# Substitutions in a minibinder against GABA receptor-associated protein-like 2

The target is gamma-aminobutyric acid receptor-associated protein-like 2.

Target sequence: GRTQVAGGGGPGAREPAHGQARPSVRCVSPTEHRCVESAKIRAKYPDRVPVIVEKVSGSQIVDIDKRKYLVPSDITVAQFMWIIRKRIQLPSEKAIFLFVDKTVPQSSLTMGQLYEKEKDEDGFLYVAYSGENTFGF

Starting binder sequence: SEERRREVQRGNEEFMREFYEIYFRAVRRGASEREIREDRRMMNQMLQQFVSKGQLLAETRQRFLREQ

All structures and binding outcomes described here are computed predictions, and none has been measured.

## Helix 2 and the target's polar side chains

The E35R variant is predicted to bind the target less avidly than the starting design, which remains the baseline. E35, on binder helix 2, forms a salt bridge with target K86. Arginine places a positive charge beside that lysine, so the loss probably reflects an attraction turned into a repulsion.

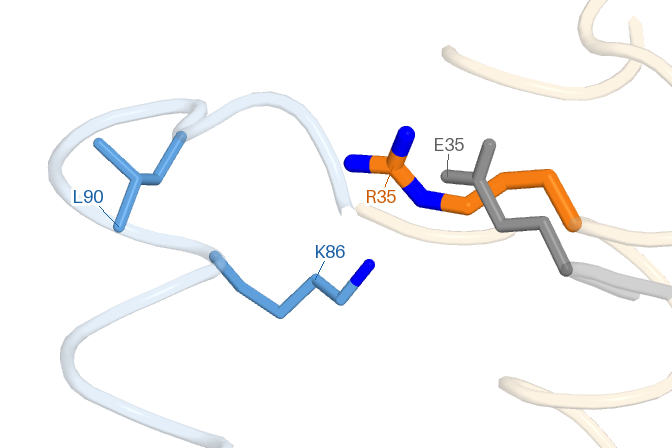
E35R beside target K86 and L90, with the old side chain in gray, the new one in orange and target residues in blue. Each close-up shows one of several predicted models, with close polar atoms joined by dashes; a bond that most other predictions lack is treated as absent in the text.

Next to the baseline, the D39A/Q49E variant is predicted to bind far worse. In the baseline, binder D39 lies against target W82 and K86, hydrogen bonding to the first and forming a salt bridge with the second, while binder Q49 hydrogen bonds to target Q79. The variant cannot be placed reliably on the target. Alanine could make neither polar bond of D39, but its effect is not separable from that of Q49E.

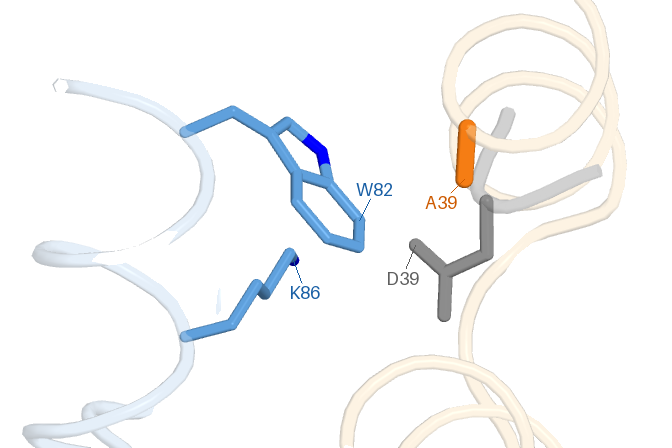
D39A with target W82 and K86.

When K53R is modeled, the stability of the complex is essentially unaffected, and lysine is retained. Both side chains rest against target D74 from helix 2, but arginine trades the salt bridge for a hydrogen bond to the D74 backbone, apparently an even exchange. Binder R29 also comes near the similarly charged target K86.

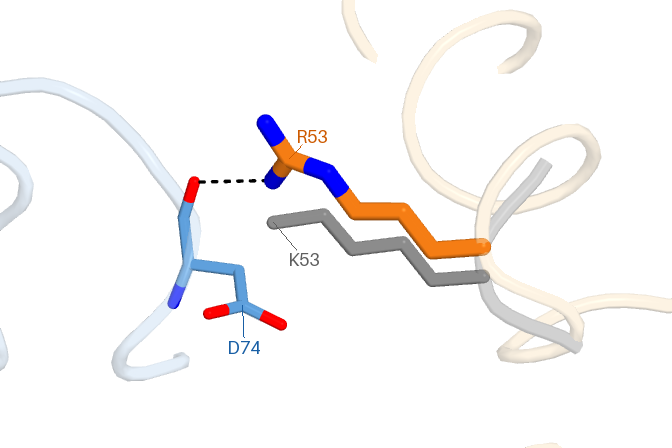
K53R with target D74.

The Q49D/Q55I variant is expected to bind less avidly than the baseline. Binder Q49 hydrogen bonds to target Q79, and Q55, in a binder loop, to target D74. Their replacements only graze these partners, plausibly because aspartate has a shorter reach and isoleucine has no polar side-chain group.

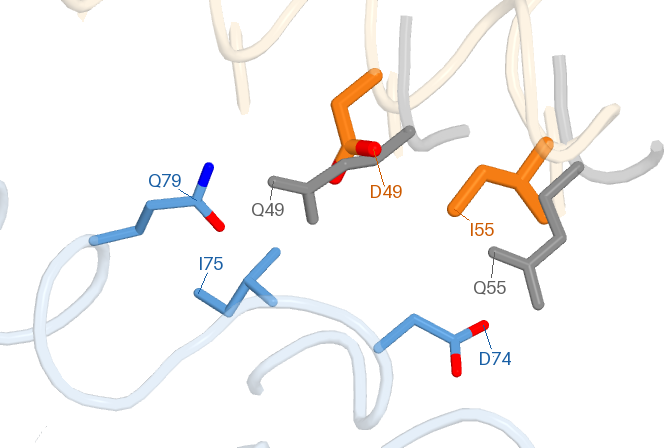
Q49D/Q55I with target D74, I75 and Q79.

## The binding faces of both helices

Compared with the baseline, E18D/M46R is expected to bind much worse. E18, on binder helix 1, forms a salt bridge with target R87, and M46, on helix 2, lies against target Q79 and W82. No dependable complex emerges for the variant. A shortened acid and a charge forced into a packing site are both possible causes.

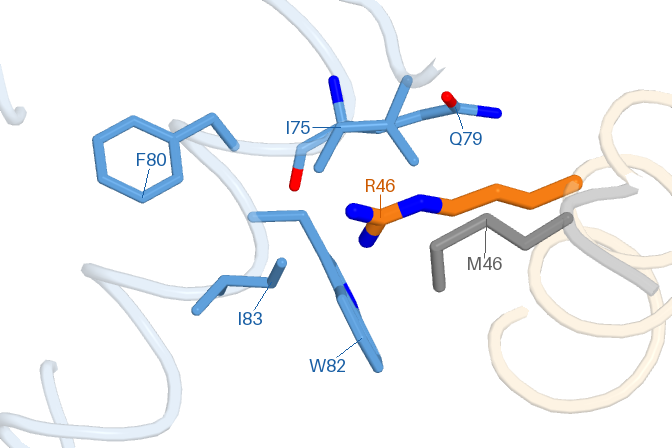
M46R, with the variant superposed on the earlier design's pose, near target I75, Q79, F80, W82 and I83.

When N12D is modeled, the complex is strongly destabilized. N12, on binder helix 1, hydrogen bonds to target R48, whereas the variant has no well-defined binding position. Aspartate might seem a natural partner for arginine, and the contacts do not explain why it fares so poorly.

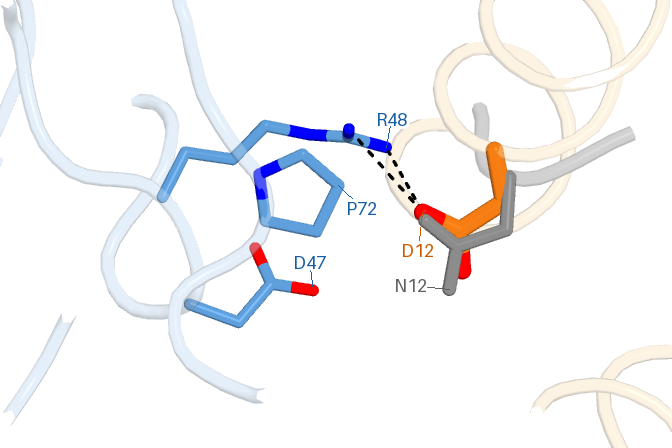
N12D with target D47, R48 and P72.

The Q45T variant is predicted to bind about as well as the baseline and is not carried forward. Q45, on binder helix 2, hydrogen bonds to target Q79, which the shorter threonine scarcely reaches. Binder R29 again approaches target K86. The lost hydrogen bond appears to contribute little.

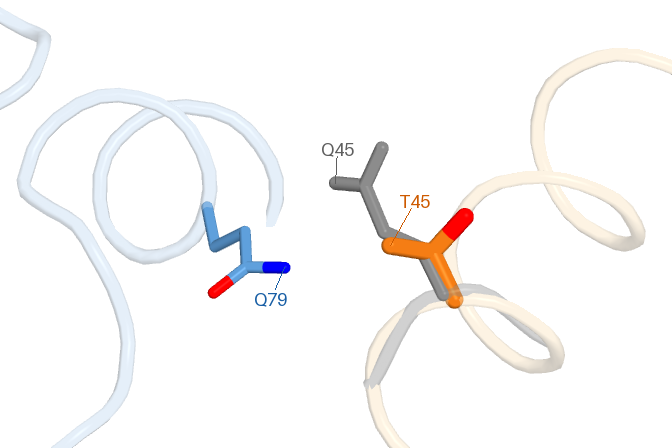
Q45T with target Q79.

Relative to the baseline, I22W/M46Q is predicted to bind far worse. I22, on binder helix 1, originally leans on target K86, and binder M46 on target Q79 and W82. The variant's placement is too uncertain to assign new contacts. Added bulk at position 22, added polarity at position 46, or both may be responsible.

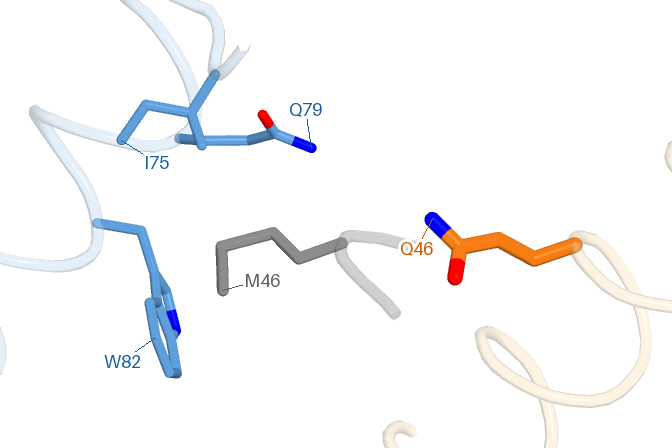
M46Q, with the variant superposed on the earlier design's pose, near target I75, Q79 and W82.

Modeling E18Y/M42R gives a greatly destabilized complex. The substitutions remove the acid that pairs with target R87 and the helix 2 methionine that covers target Q79 and W82. Arginine may be a poor substitute for that nonpolar cover, but with no trustworthy pose and two simultaneous changes, the cause remains open.

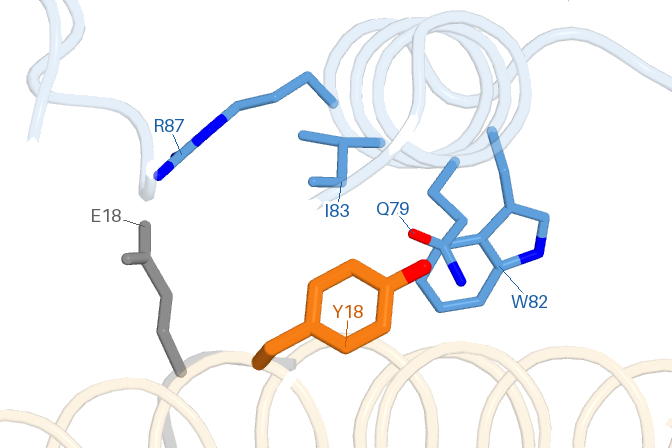
E18Y, with the variant superposed on the earlier design's pose, near target Q79, W82, I83 and R87.

The Q49M variant is expected to bind far more avidly than the baseline and becomes the new baseline. Binder position 49 gives up its hydrogen bond to target Q79 and settles against target D74 and I75, while binder M46 also gains contact with I75. A long, flexible, nonpolar side chain seems to be worth more here than the hydrogen bond, probably because it extends hydrophobic packing around I75.

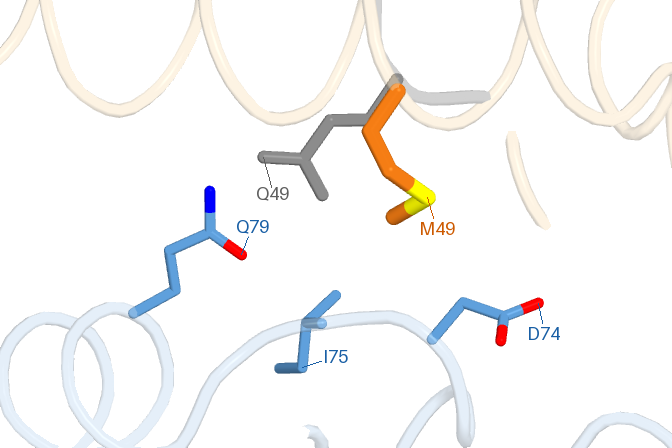
Q49M with target D74, I75 and Q79.

## Helix 1 and the surface opposite it

Next to the Q49M baseline, F15W/F19L is predicted to bind better, and both substitutions are carried forward. Binder W15 keeps the phenylalanine's contacts with target P72 and I83 and adds V71. Binder L19 meets target W82 and I83, as F19 does. Elsewhere, binder R4 gains packing against target P46, while binder E18 loses its salt bridge to target R87 and binder M43 leaves target W82. The larger ring plausibly covers more nonpolar surface, although neither substitution is tested alone.

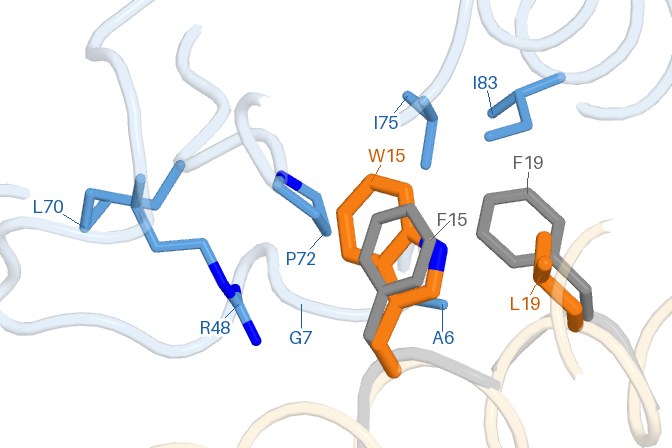
F15W/F19L, with the old binder superposed on the new pose, near target residues including R48, L70, P72, I75 and I83.

When E18R is modeled, the complex is about as stable as before, and glutamate stays. In this baseline, binder E18 has no persistent partner on the target, and arginine finds none either, which probably explains why the charge reversal is tolerated.

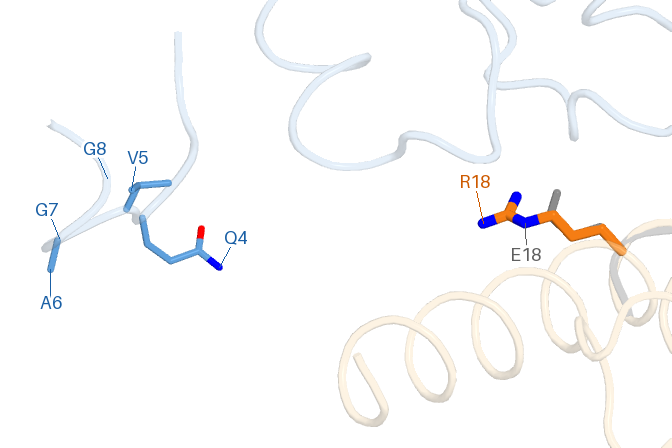
E18R with target Q4, V5, A6, G7 and G8.

The V8H/E14Q variant is predicted to bind less avidly than the baseline. Histidine at binder position 8 rests on target D47 just as valine does, and position 14 makes no lasting target contact as either glutamate or glutamine. The contacts offer no explanation for the decline.

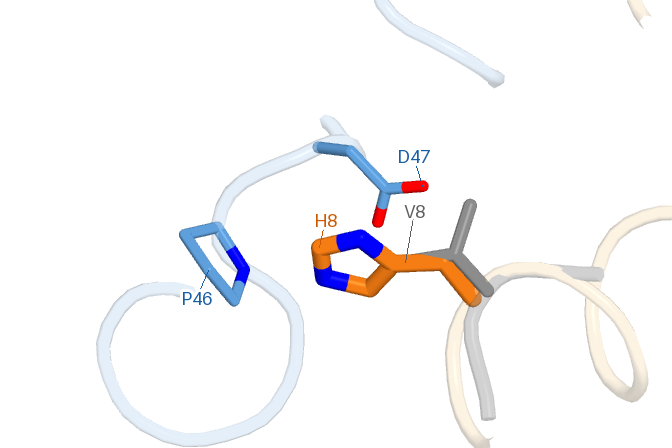
V8H with target P46 and D47.

## The target patch from P72 to Q89

Against the baseline, D39F/M49V is expected to bind worse. Binder F39 still touches target K86 but lacks the aspartate's salt bridge and its hydrogen bond to target W82. Binder V49 only brushes target D74, whereas methionine covers D74 and I75. Nearby packing also shifts: binder W15 and E38 gain target F80 and W82, respectively, while binder L19 and M46 lose target I83 and W82. Lost polar bonds and shorter reach could both contribute.

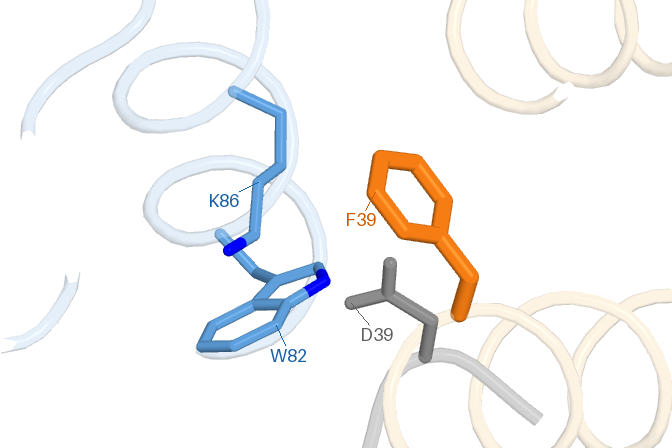
D39F with target W82 and K86.

With W15L/Q55E, the modeled complex is destabilized. Of the tryptophan's contacts with target V71, P72 and I83, leucine keeps only P72. At binder position 55, a hydrogen bond to target D74 gives way to two neighboring negative charges. Binder E18 and M43 regain target R87 and W82, respectively, while binder M46 loses W82. Reduced packing and charge repulsion are each plausible costs.

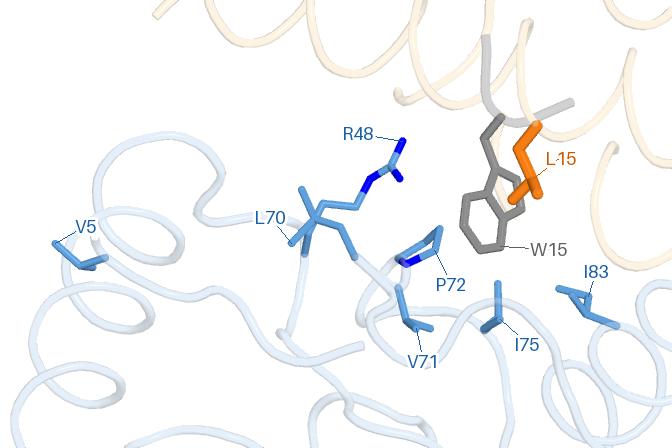
W15L with target V5, R48, L70, V71, P72, I75 and I83.

The M46Y/F50W variant is expected to bind far less avidly than the baseline. Binder Y46 keeps target I75 and Q79 and hydrogen bonds to the Q79 backbone, but loses the methionine's contacts with W82 and I83. Binder W50, also on helix 2, retains target P72 and I75 and adds a hydrogen bond to D74. That target aspartate loses its bond to binder Q55, and its packing with binder K53 becomes a salt bridge. The two larger side chains may fit this surface too poorly for new polar bonds to compensate.

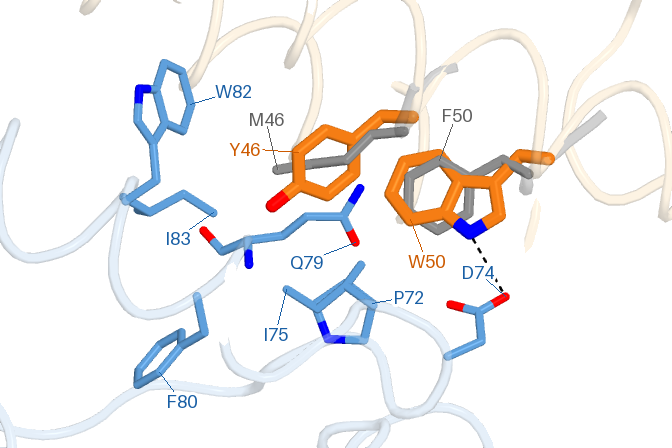
M46Y/F50W with target P72, D74, I75, Q79, F80, W82 and I83.

Next to the baseline, I22D/M46I is predicted to bind better, and it becomes the new baseline. Where binder I22 only leans on target K86, D22 contacts K86 and R87, forms a salt bridge with R87 and makes a backbone hydrogen bond to Q89. Binder I46 keeps target I75, Q79 and W82 but not I83. An acid plausibly suits the two basic target residues, though the gain belongs to the pair of substitutions.

The rest of the interface adjusts as well. Binder R4 hydrogen bonds to the backbone of target K44, binder R25 meets target Q89, binder W15 exchanges target V71 for R48, and binder M49 loses target I75.

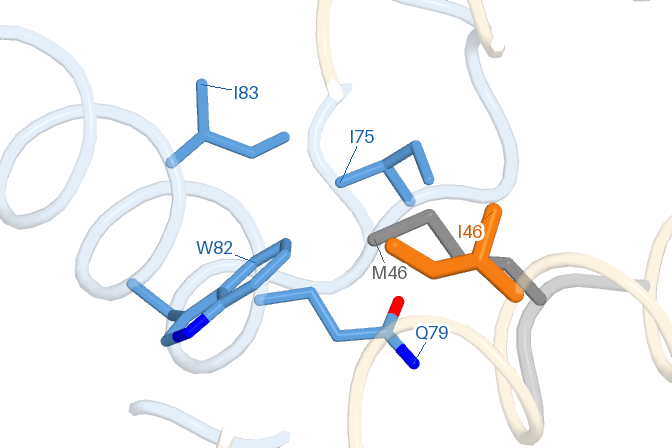
M46I with target I75, Q79, W82 and I83.

When M42A/I46M is modeled, the stability of the complex is little changed, so the baseline stands. Binder A42 keeps target W82 but loses Q79, and the restored M46 contacts target I83 in place of W82. Binder M49 and F50 gain target I75, while binder W15 shifts from target R48 and I75 to V71. The nonpolar side chains appear able to redistribute their packing at little net cost.

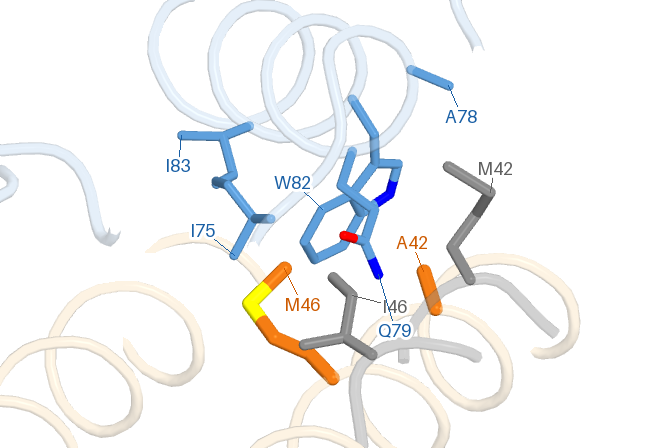
M42A/I46M with target I75, A78, Q79, W82 and I83.

The W15M/A26N variant is predicted to bind less avidly than the baseline. Binder M15 retains target P72 and I75 but not the tryptophan's contacts with R48 and I83. Farther along helix 1, the backbone hydrogen bond from A26 to target Q89 disappears, and N26 makes only glancing contact with target K86. Binder M49 regains target I75. As with leucine, the result is consistent with position 15 preferring a broad ring, but the second substitution may share the cost.

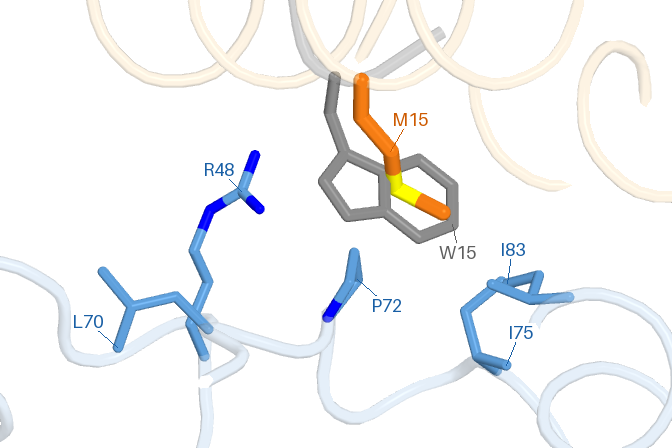
W15M with target R48, L70, P72, I75 and I83.

## The interface as a whole

The best design of the series carries F15W/F19L/I22D/M46I/Q49M. It is predicted to bind far better than the starting design, and its interface is modeled with confidence.

Final binder sequence: SEERRREVQRGNEEWMRELYEDYFRAVRRGASEREIREDRRMMNQILQMFVSKGQLLAETRQRFLREQ

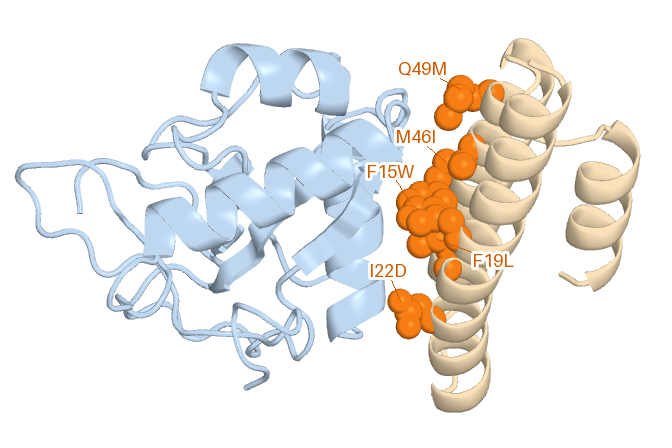
The whole final complex, with the target in pale blue, the binder in pale orange and side chains that differ from the start as orange spheres.

The predictions favor nonpolar cover over target P72, I75, W82 and I83, supplied by binder positions 15, 19, 42, 43, 46 and 50. Tryptophan at 15 with leucine at 19 is the preferred combination tested, and either isoleucine or methionine serves at 46. Methionine at 49, which lies against target D74 in the final complex, gives the only large gain traceable to a single substitution.

Around this center, the predictions favor acids at binder positions 22, 35 and 39, facing target K86 and R87, and asparagine at binder position 12, facing target R48. Binder positions 45 and 53 tolerate the substitutions tried, as does 18 when it has no target partner.

The clearest changes to avoid are aspartate at binder position 12 and arginine at 35, each unfavorable on its own. Paired substitutions argue more tentatively against arginine, glutamine or tyrosine at 46, nonaromatic side chains at 15, acidic or short ones at 49, removal of the acid at 39, and an acid at 55 beside target D74.